# Minibinder variants against ribosomal protein uL23

The target was large ribosomal subunit protein uL23 from Shouchella clausii.

Target sequence: MSNARDIIKRPVITERSTELMEDKKYTFEVDVRANKTQIKDAIEEIFEVKVTNVNTVNYKGKAKRFGRYTGFTPKRKKAIVQLSADSKELDFFEV

Starting binder: GLSPAERAAEMRLFLILRKFIRMSRFQGELPGRLAREYLREAMRTGDYIRVSEEALKALRALQ

Backbone model:
């Protein structure tokens, strides 16, 4: 799990996560084994930004039945990443 | 799960929403309304490819 894309799995796109963007906070699903430093470095590499804070939330698996057996859904981890306030607030477009 | 194309579209939509939100700090209410419109359409339909394409066109129209 050393590749930045292996650490940062996908963006989380919800009403709440979109509201957090107003505060320069961005939510991603990440590798459950990643620590905050790995997440920070990965985001900075992928998006070429400066990260000032990372908060993580762990989600436990839920019991489920799958036909002939019972198991658990996988654990998930989300990271709320705050970008630097002194990053340029310019109207450049990064798409 | 999502195909590689759908995952790329999901990321593209995320970046477009981010851009709209940043624009709304200085360019009136329209970018923020567009962000909410495209967010809600994506959540309703799951069609990230179409929605990201439409959102990109709207973003370019504002530039």
């Amino acid at each position: 799990m050393s590749n930045a894309r292996d650490i940062i799995k996908r963006p989380v796109i919800t009403e709440r996560s979109t509201e957090l963007m107003e505060d320069k906070k961005y939510t991603f699903e990440v590798d459950v084994r990643a620590n905050k430093t790995q997440i920070k470095d990965a985001i900075e590499e992928i998006f070429e930004v400066k990260v000032t804070n990372v908060n993580t939330v762990n989600y436990k698996g839920k019991a489920k039945r799958f036909g002939r057996y019972t198991g658990f859904t996988p654990k998930r981890k989300k990271a709320i990443v705050q970008l630097s306030a002194d990053s340029k607030e310019l109207d450049f477009f990064e798409v | 799960g999502l195909s590689p194309a759908e995952r790329a579209a999901e990321m593209r939509l995320f970046l477009i929403l981010r851009k709209f939100i940043r624009m709304s700090r200085f360019q009136g209410e329209l970018p923020g309304r567009l962000a909410r419109e495209y967010l809600r359409e994506a959540m309703r339909t799951g069609d990230y490819i179409r929605v990201s394409e439409e959102a990109l066109k709207a973003l370019r129209a504002l530039q």

Every structure and binding outcome described here was predicted by computation, and none was measured.

## Helix 1 and its neighbours on helix 2

The first variant combined I16V, L17I and R22P in binder helix 1 with M43L in helix 2, and predicted affinity fell sharply. Originally, L17 had rested on target M21, M43 had met target T14, R22 had grazed target E89, and I16 had no lasting contact. The variant could not be placed reliably. Proline may have disrupted the helix, but its effect was not isolated.

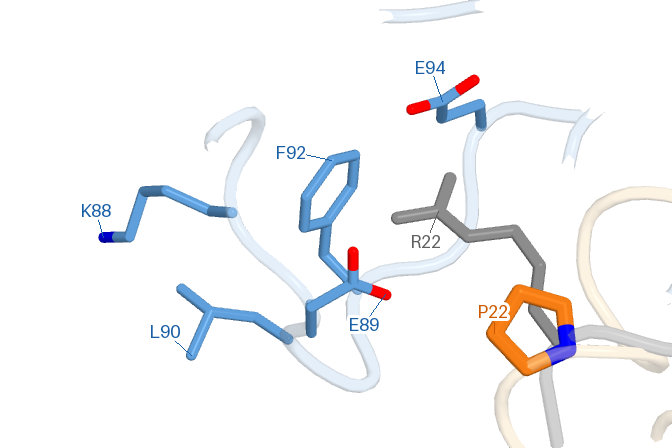
R22P is overlaid on the incumbent's pose near target K88, E89, L90, F92 and E94, with the old side chain gray, the new one orange and target residues blue. The close-ups each come from a single predicted structure, whose polar contacts are dashed; the discussion ignores those that don't recur across predictions.

M11I, alone in helix 1, was predicted to bind far more weakly than the starting design, which remained the incumbent. The methionine had lain against target P11 and F47, whereas isoleucine gave no dependable pose. Both are hydrophobic, so this patch probably called for methionine's reach and flexibility.

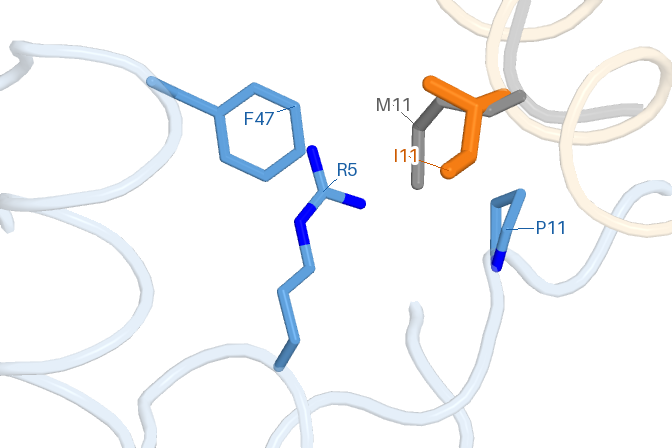
M11I is superimposed on the incumbent's pose beside target R5, P11 and F47.

Combining L13M and M23R in helix 1 with L39Y and M43Q in helix 2 greatly reduced predicted binding. Binder L13 had touched target I13, L39 had covered target I13, T14, E15 and T18, and M43 had met target T14; M23 had no steady partner. Altering so much around one stretch of the target may have spoiled the fit, but no trustworthy pose emerged to show how.

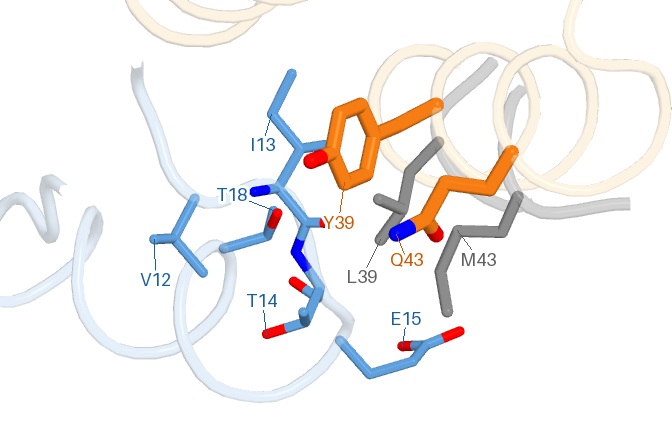
L39Y and M43Q are laid onto the incumbent's pose with target V12, I13, T14, E15 and T18.

R18P, in helix 1, was expected to reduce affinity. The arginine had leaned on the ring of target Y26, and the variant's placement was uncertain. Proline lacks the amide hydrogen that a helix uses for backbone bonding, so distortion could have mattered as much as the missing side chain.

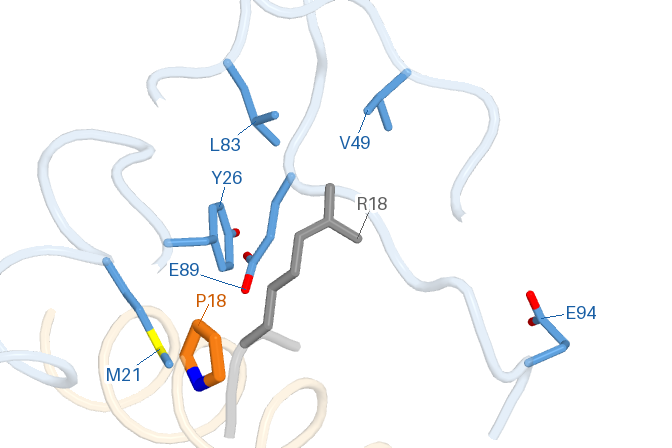
R18P is shown with target M21, Y26, V49, L83, E89 and E94.

With M11Q, predicted affinity fell steeply. No convincing arrangement replaced the methionine's contacts with target P11 and F47. Glutamine has similar length but a polar tip; taken with the isoleucine result, this suggested that both shape and nonpolar character counted here.

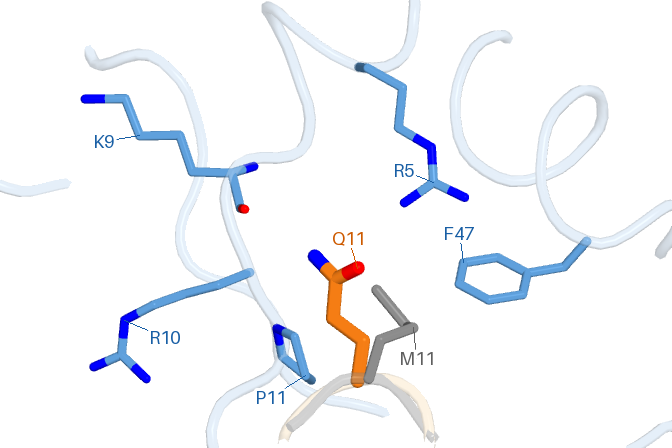
M11Q is overlaid on the incumbent's pose among target R5, K9, R10, P11 and F47.

Near the start of helix 1, R7V was predicted to diminish binding. The arginine had donated a hydrogen bond to the backbone of target K9. Valine's side chain cannot do that and is also less suited to a helix, though the uncertain pose left either explanation open.

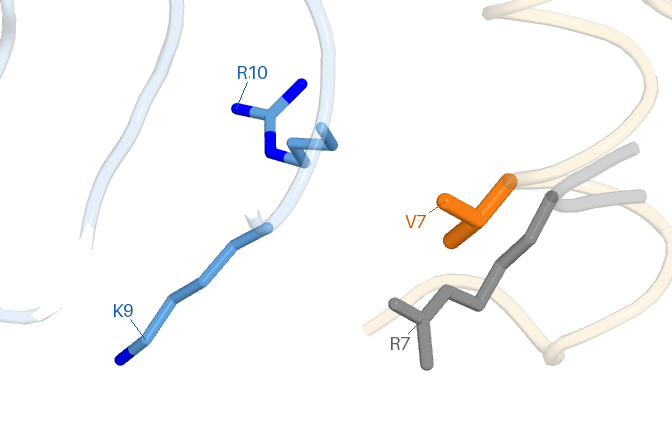
R7V is set onto the incumbent's pose next to target K9 and R10.

The helix 1 variant L15F was predicted to bind much more weakly. Leucine had nestled against target F47, and the phenylalanine version found no well-defined position. The larger, rigid ring was perhaps too much for the space available.

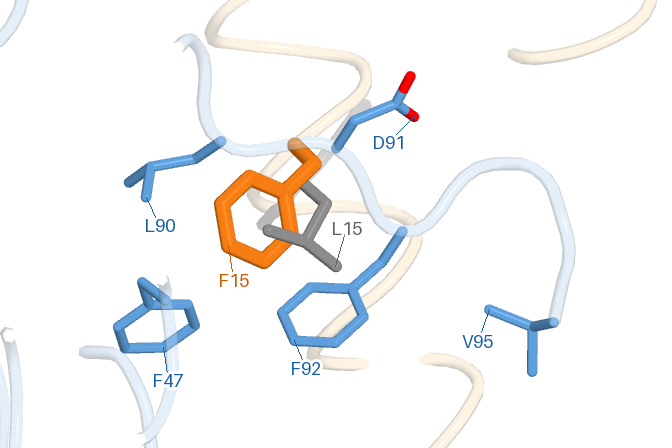
L15F appears with target F47, L90, D91, F92 and V95.

## The salt bridges at target R10 and E15

E10Y, K19M and R22E in helix 1, together with L39Q in helix 2, strongly reduced predicted binding. Binder E10 had formed a salt bridge with target R10 and touched target P11. K19 had no regular partner, R22 had brushed target E89, and L39 had lain over the patch around target T14. Losing the bridge or bringing an acid near target E89 could have hurt, but the pose was unresolved and the effects inseparable.

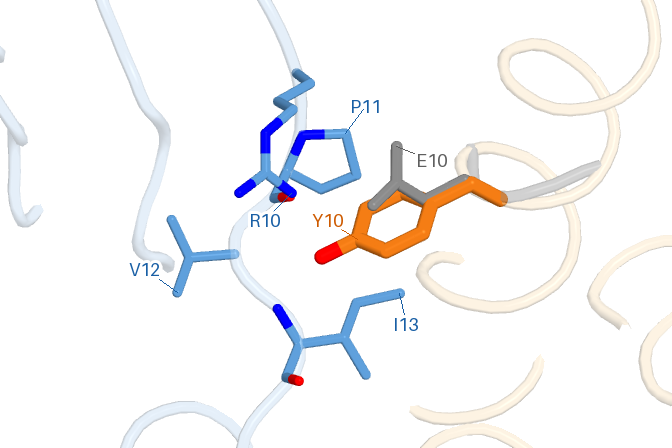
E10Y is superimposed on the incumbent's pose by target R10, P11, V12 and I13.

R40I, in helix 2, was expected to reduce affinity severely. The arginine had lain along target E15 and paired with its charge. The variant had no reliable placement, and since isoleucine offers a carboxylate nothing comparable, the salt bridge was the likely loss.

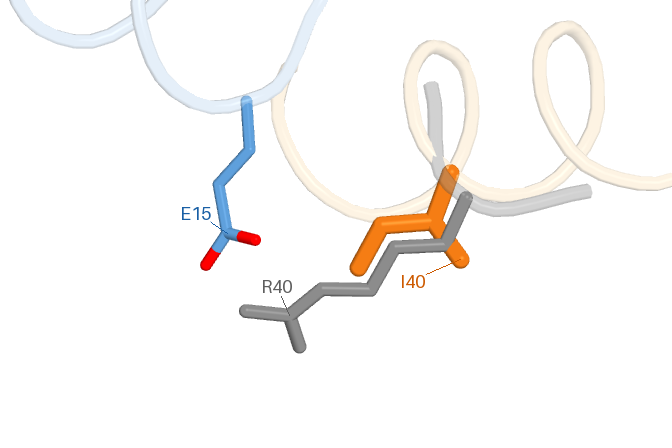
R40I is shown beside target E15.

## Around the target helix bearing T18, M21 and E22

Predicted affinity fell a long way with I21N in helix 1. Binder I21 had sat against target M21 and E22; with asparagine, the complex was poorly defined. A small polar amide presumably made a poor cover for the methionine and the aliphatic part of the glutamate.

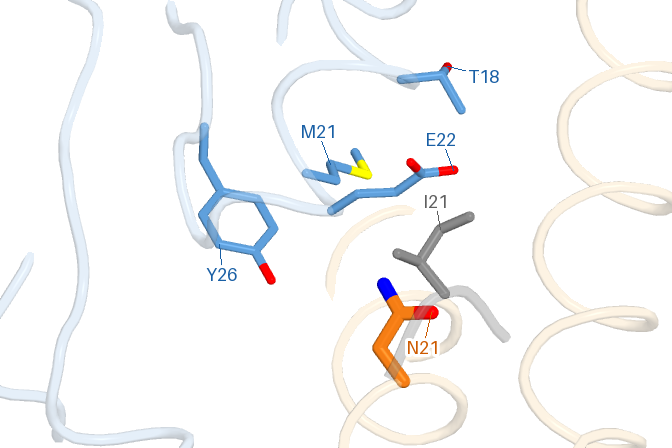
I21N is drawn with target T18, M21, E22 and Y26.

A variant carrying F14L and K19L in helix 1, L56I in helix 3 and Q63I at the C terminus was predicted to bind far more weakly. Binder F14 had been surrounded by target P11, I13, M21, Y26 and F28, whereas L56 had only skimmed target V95, and K19 and Q63 had no stable contacts. An underfilled hydrophobic pocket was the natural suspect, although F14L was never isolated and no credible pose emerged.

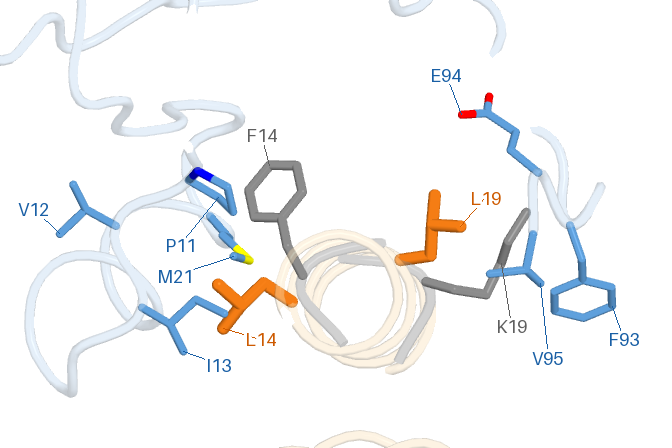
F14L and K19L are laid onto the incumbent's pose with target P11, V12, I13, M21, F93, E94 and V95.

G32K, in helix 2, was predicted to bind far more tightly. Glycine had made no lasting contact, while lysine reached target E22 and formed a salt bridge. That pairing plausibly explained the gain, perhaps helped by replacing a flexible glycine within a helix. This variant became the incumbent.

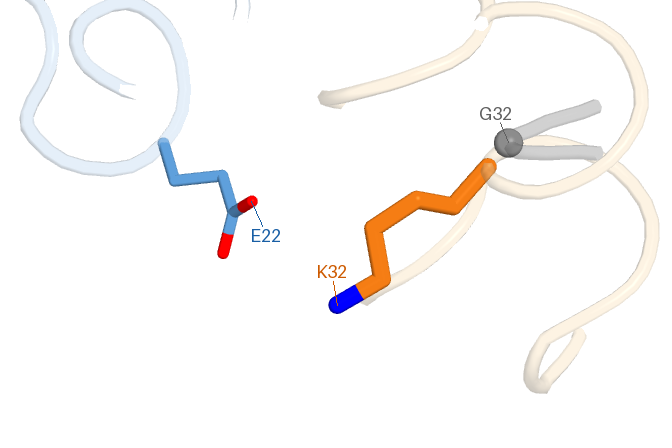
G32K is shown beside target E22.

On that background, L39T in helix 2 improved predicted binding and was carried forward. Leucine had contacted target I13, T14, E15 and T18; threonine stayed against I13 and T14 and hydrogen-bonded to T18. A polar side chain seemed to suit this partly polar surface. Elsewhere, binder E10 settled against target R10, while binder F14 lost touch with target I13.

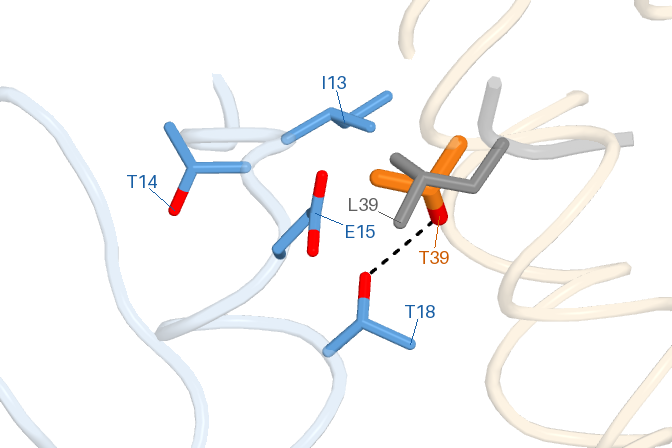
L39T appears with target I13, T14, E15 and T18.

## Helix 3 and the face around target M21

K57R, in helix 3, left predicted binding essentially unchanged. Neither side chain engaged the target consistently, and the positive charge was preserved, so there was little reason for a difference. The incumbent kept its lysine.

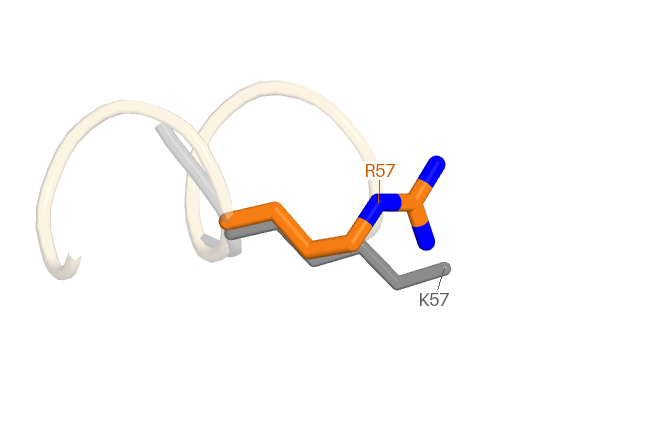
K57R is shown with no target residue near enough to draw.

Together, L17I, R18A and F26R in helix 1 and E37K in helix 2 were predicted to boost binding, and all four passed into the new incumbent. I17 kept leucine's contact with target M21 and added target T18. R18 had by now been touching target Y26 and L90 and hydrogen-bonding to Y26, whereas A18 met target M21. Binder positions 26 and 37 had no steady contacts before or after.

Nearby, binder F14 regained target I13, L15 reached target L90, and I21 reached target T18. The small alanine may have let helix 1 seat more closely, but no single substitution could be credited.

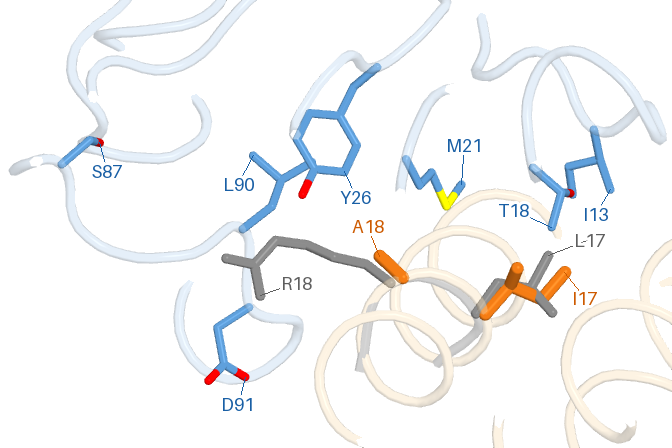
R18A and L17I are drawn with target I13, T18, M21, Y26, S87, L90 and D91.

When A18D and I21L in helix 1 were joined by K32N and M43S in helix 2, predicted affinity fell. D18 kept target M21 and added packing and a hydrogen bond with target Y26, while L21 held target M21 and E22 but lost T18. N32 replaced the salt bridge to target E22 with a hydrogen bond, and S43 traded contact with target T14 for a hydrogen bond to the backbone of target I13.

Binder K19 also gained a salt bridge to target E89, while binder R22 moved its hydrogen bond from the target's L90 backbone to Y26 and approached the like-charged K24. The new polar contacts apparently did not repay what was lost, and the incumbent stood.

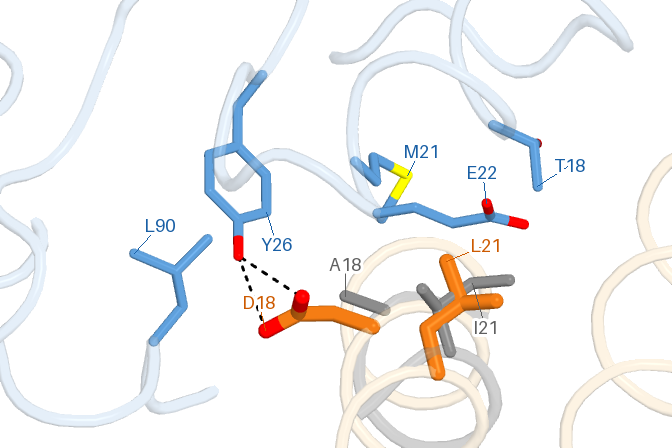
I21L and A18D are shown among target T18, M21, E22, Y26 and L90.

## The surfaces at target T18 and F92

T39Q, in helix 2, was predicted to bind about as tightly as the incumbent. Like threonine in that design, glutamine lay against target I13, T14 and E15, but it lacked the hydrogen bond to target T18, and binder R40 lost its packing against target E15. That hydrogen bond therefore seemed dispensable, with polarity perhaps the more useful property. Threonine stayed.

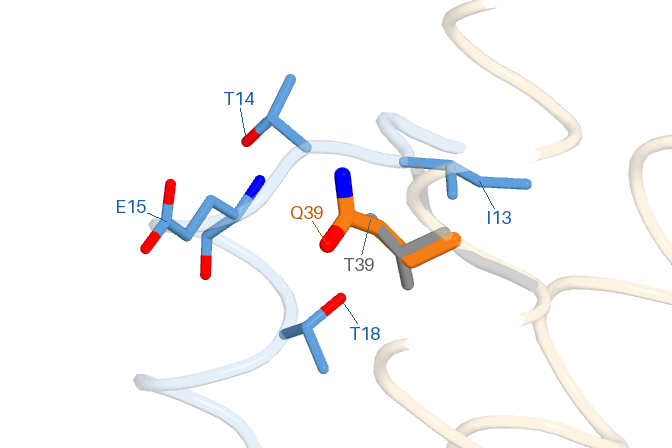
T39Q appears with target I13, T14, E15 and T18.

With L56M in helix 3, predicted affinity held roughly level. Leucine had no persistent contact in the incumbent, whereas methionine reached target F92, and binder L15 picked up target D91. The contacts did not explain why this brought no benefit, and the substitution was not kept.

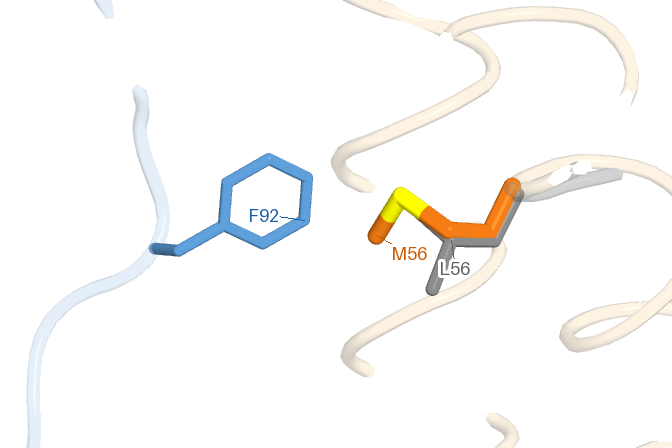
L56M is shown next to target F92.

I21W, in helix 1, left predicted binding about the same. Tryptophan preserved isoleucine's contacts with target T18, M21 and E22, added target E19, and hydrogen-bonded to the backbone of T18. Binder R36 gained a salt bridge to target E19, R25 moved clear of target K24, and T39 exchanged packing against target I13 for T18. The site seemed to accept a large hydrophobic group without rewarding it, so isoleucine remained.

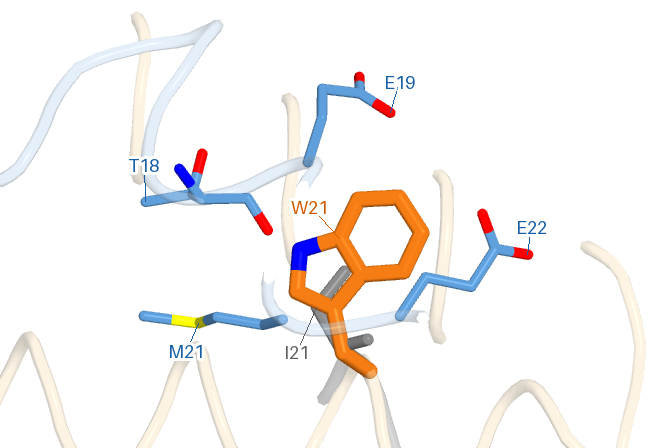
I21W is drawn with target T18, E19, M21 and E22.

## The whole interface

The best design overall carried L17I, R18A, F26R, G32K, E37K and L39T. It was predicted to bind far more tightly than the start, with a confidently modelled interface.

Final binder: GLSPAERAAEMRLFLIIAKFIRMSRRQGELPKRLARKYTREAMRTGDYIRVSEEALKALRALQ

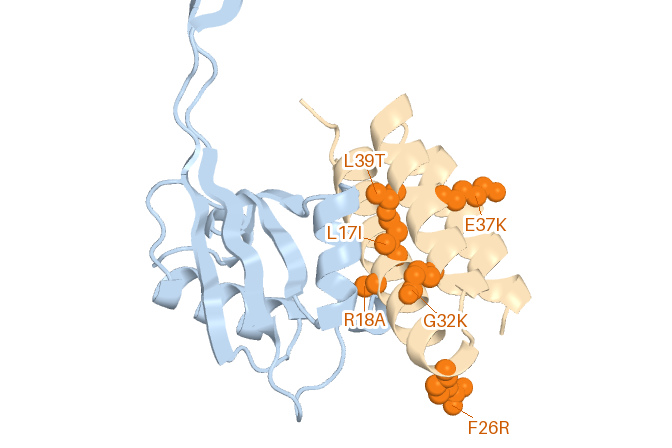
The final complex is shown with the target pale blue, the binder pale orange and side chains that differ from the start as orange spheres.

The predictions favored a closely fitted hydrophobic face on binder helix 1. At its centre, the aromatic F14 lay among target P11, I13, M21, Y26, F28 and L90. Beside it belonged a flexible, nonpolar methionine at position 11, against target P11 and F47, and a leucine at 15, against target F47, L90, F92 and V95. Binder L13 covered target I13, while I17, a small A18 and a sizeable hydrophobic residue at 21 gathered around target M21.

Around that face, the models preferred complementary charges: binder E10 for target R10, R40 for target E15, and K32 for target E22, the last giving the clearest gain. Position 39 did well with a neutral polar residue, threonine or glutamine. Arginine was preferred to valine at position 7, although its backbone bond was not among the final contacts.

The predictions argued against proline in helix 1, isoleucine or glutamine at 11, phenylalanine at 15, a small polar residue at 21, and a hydrophobic replacement for R40. They favored preserving the nonpolar fit and the charge pairs over simply adding contacts, which at positions 21 and 56 left predicted affinity about where it was.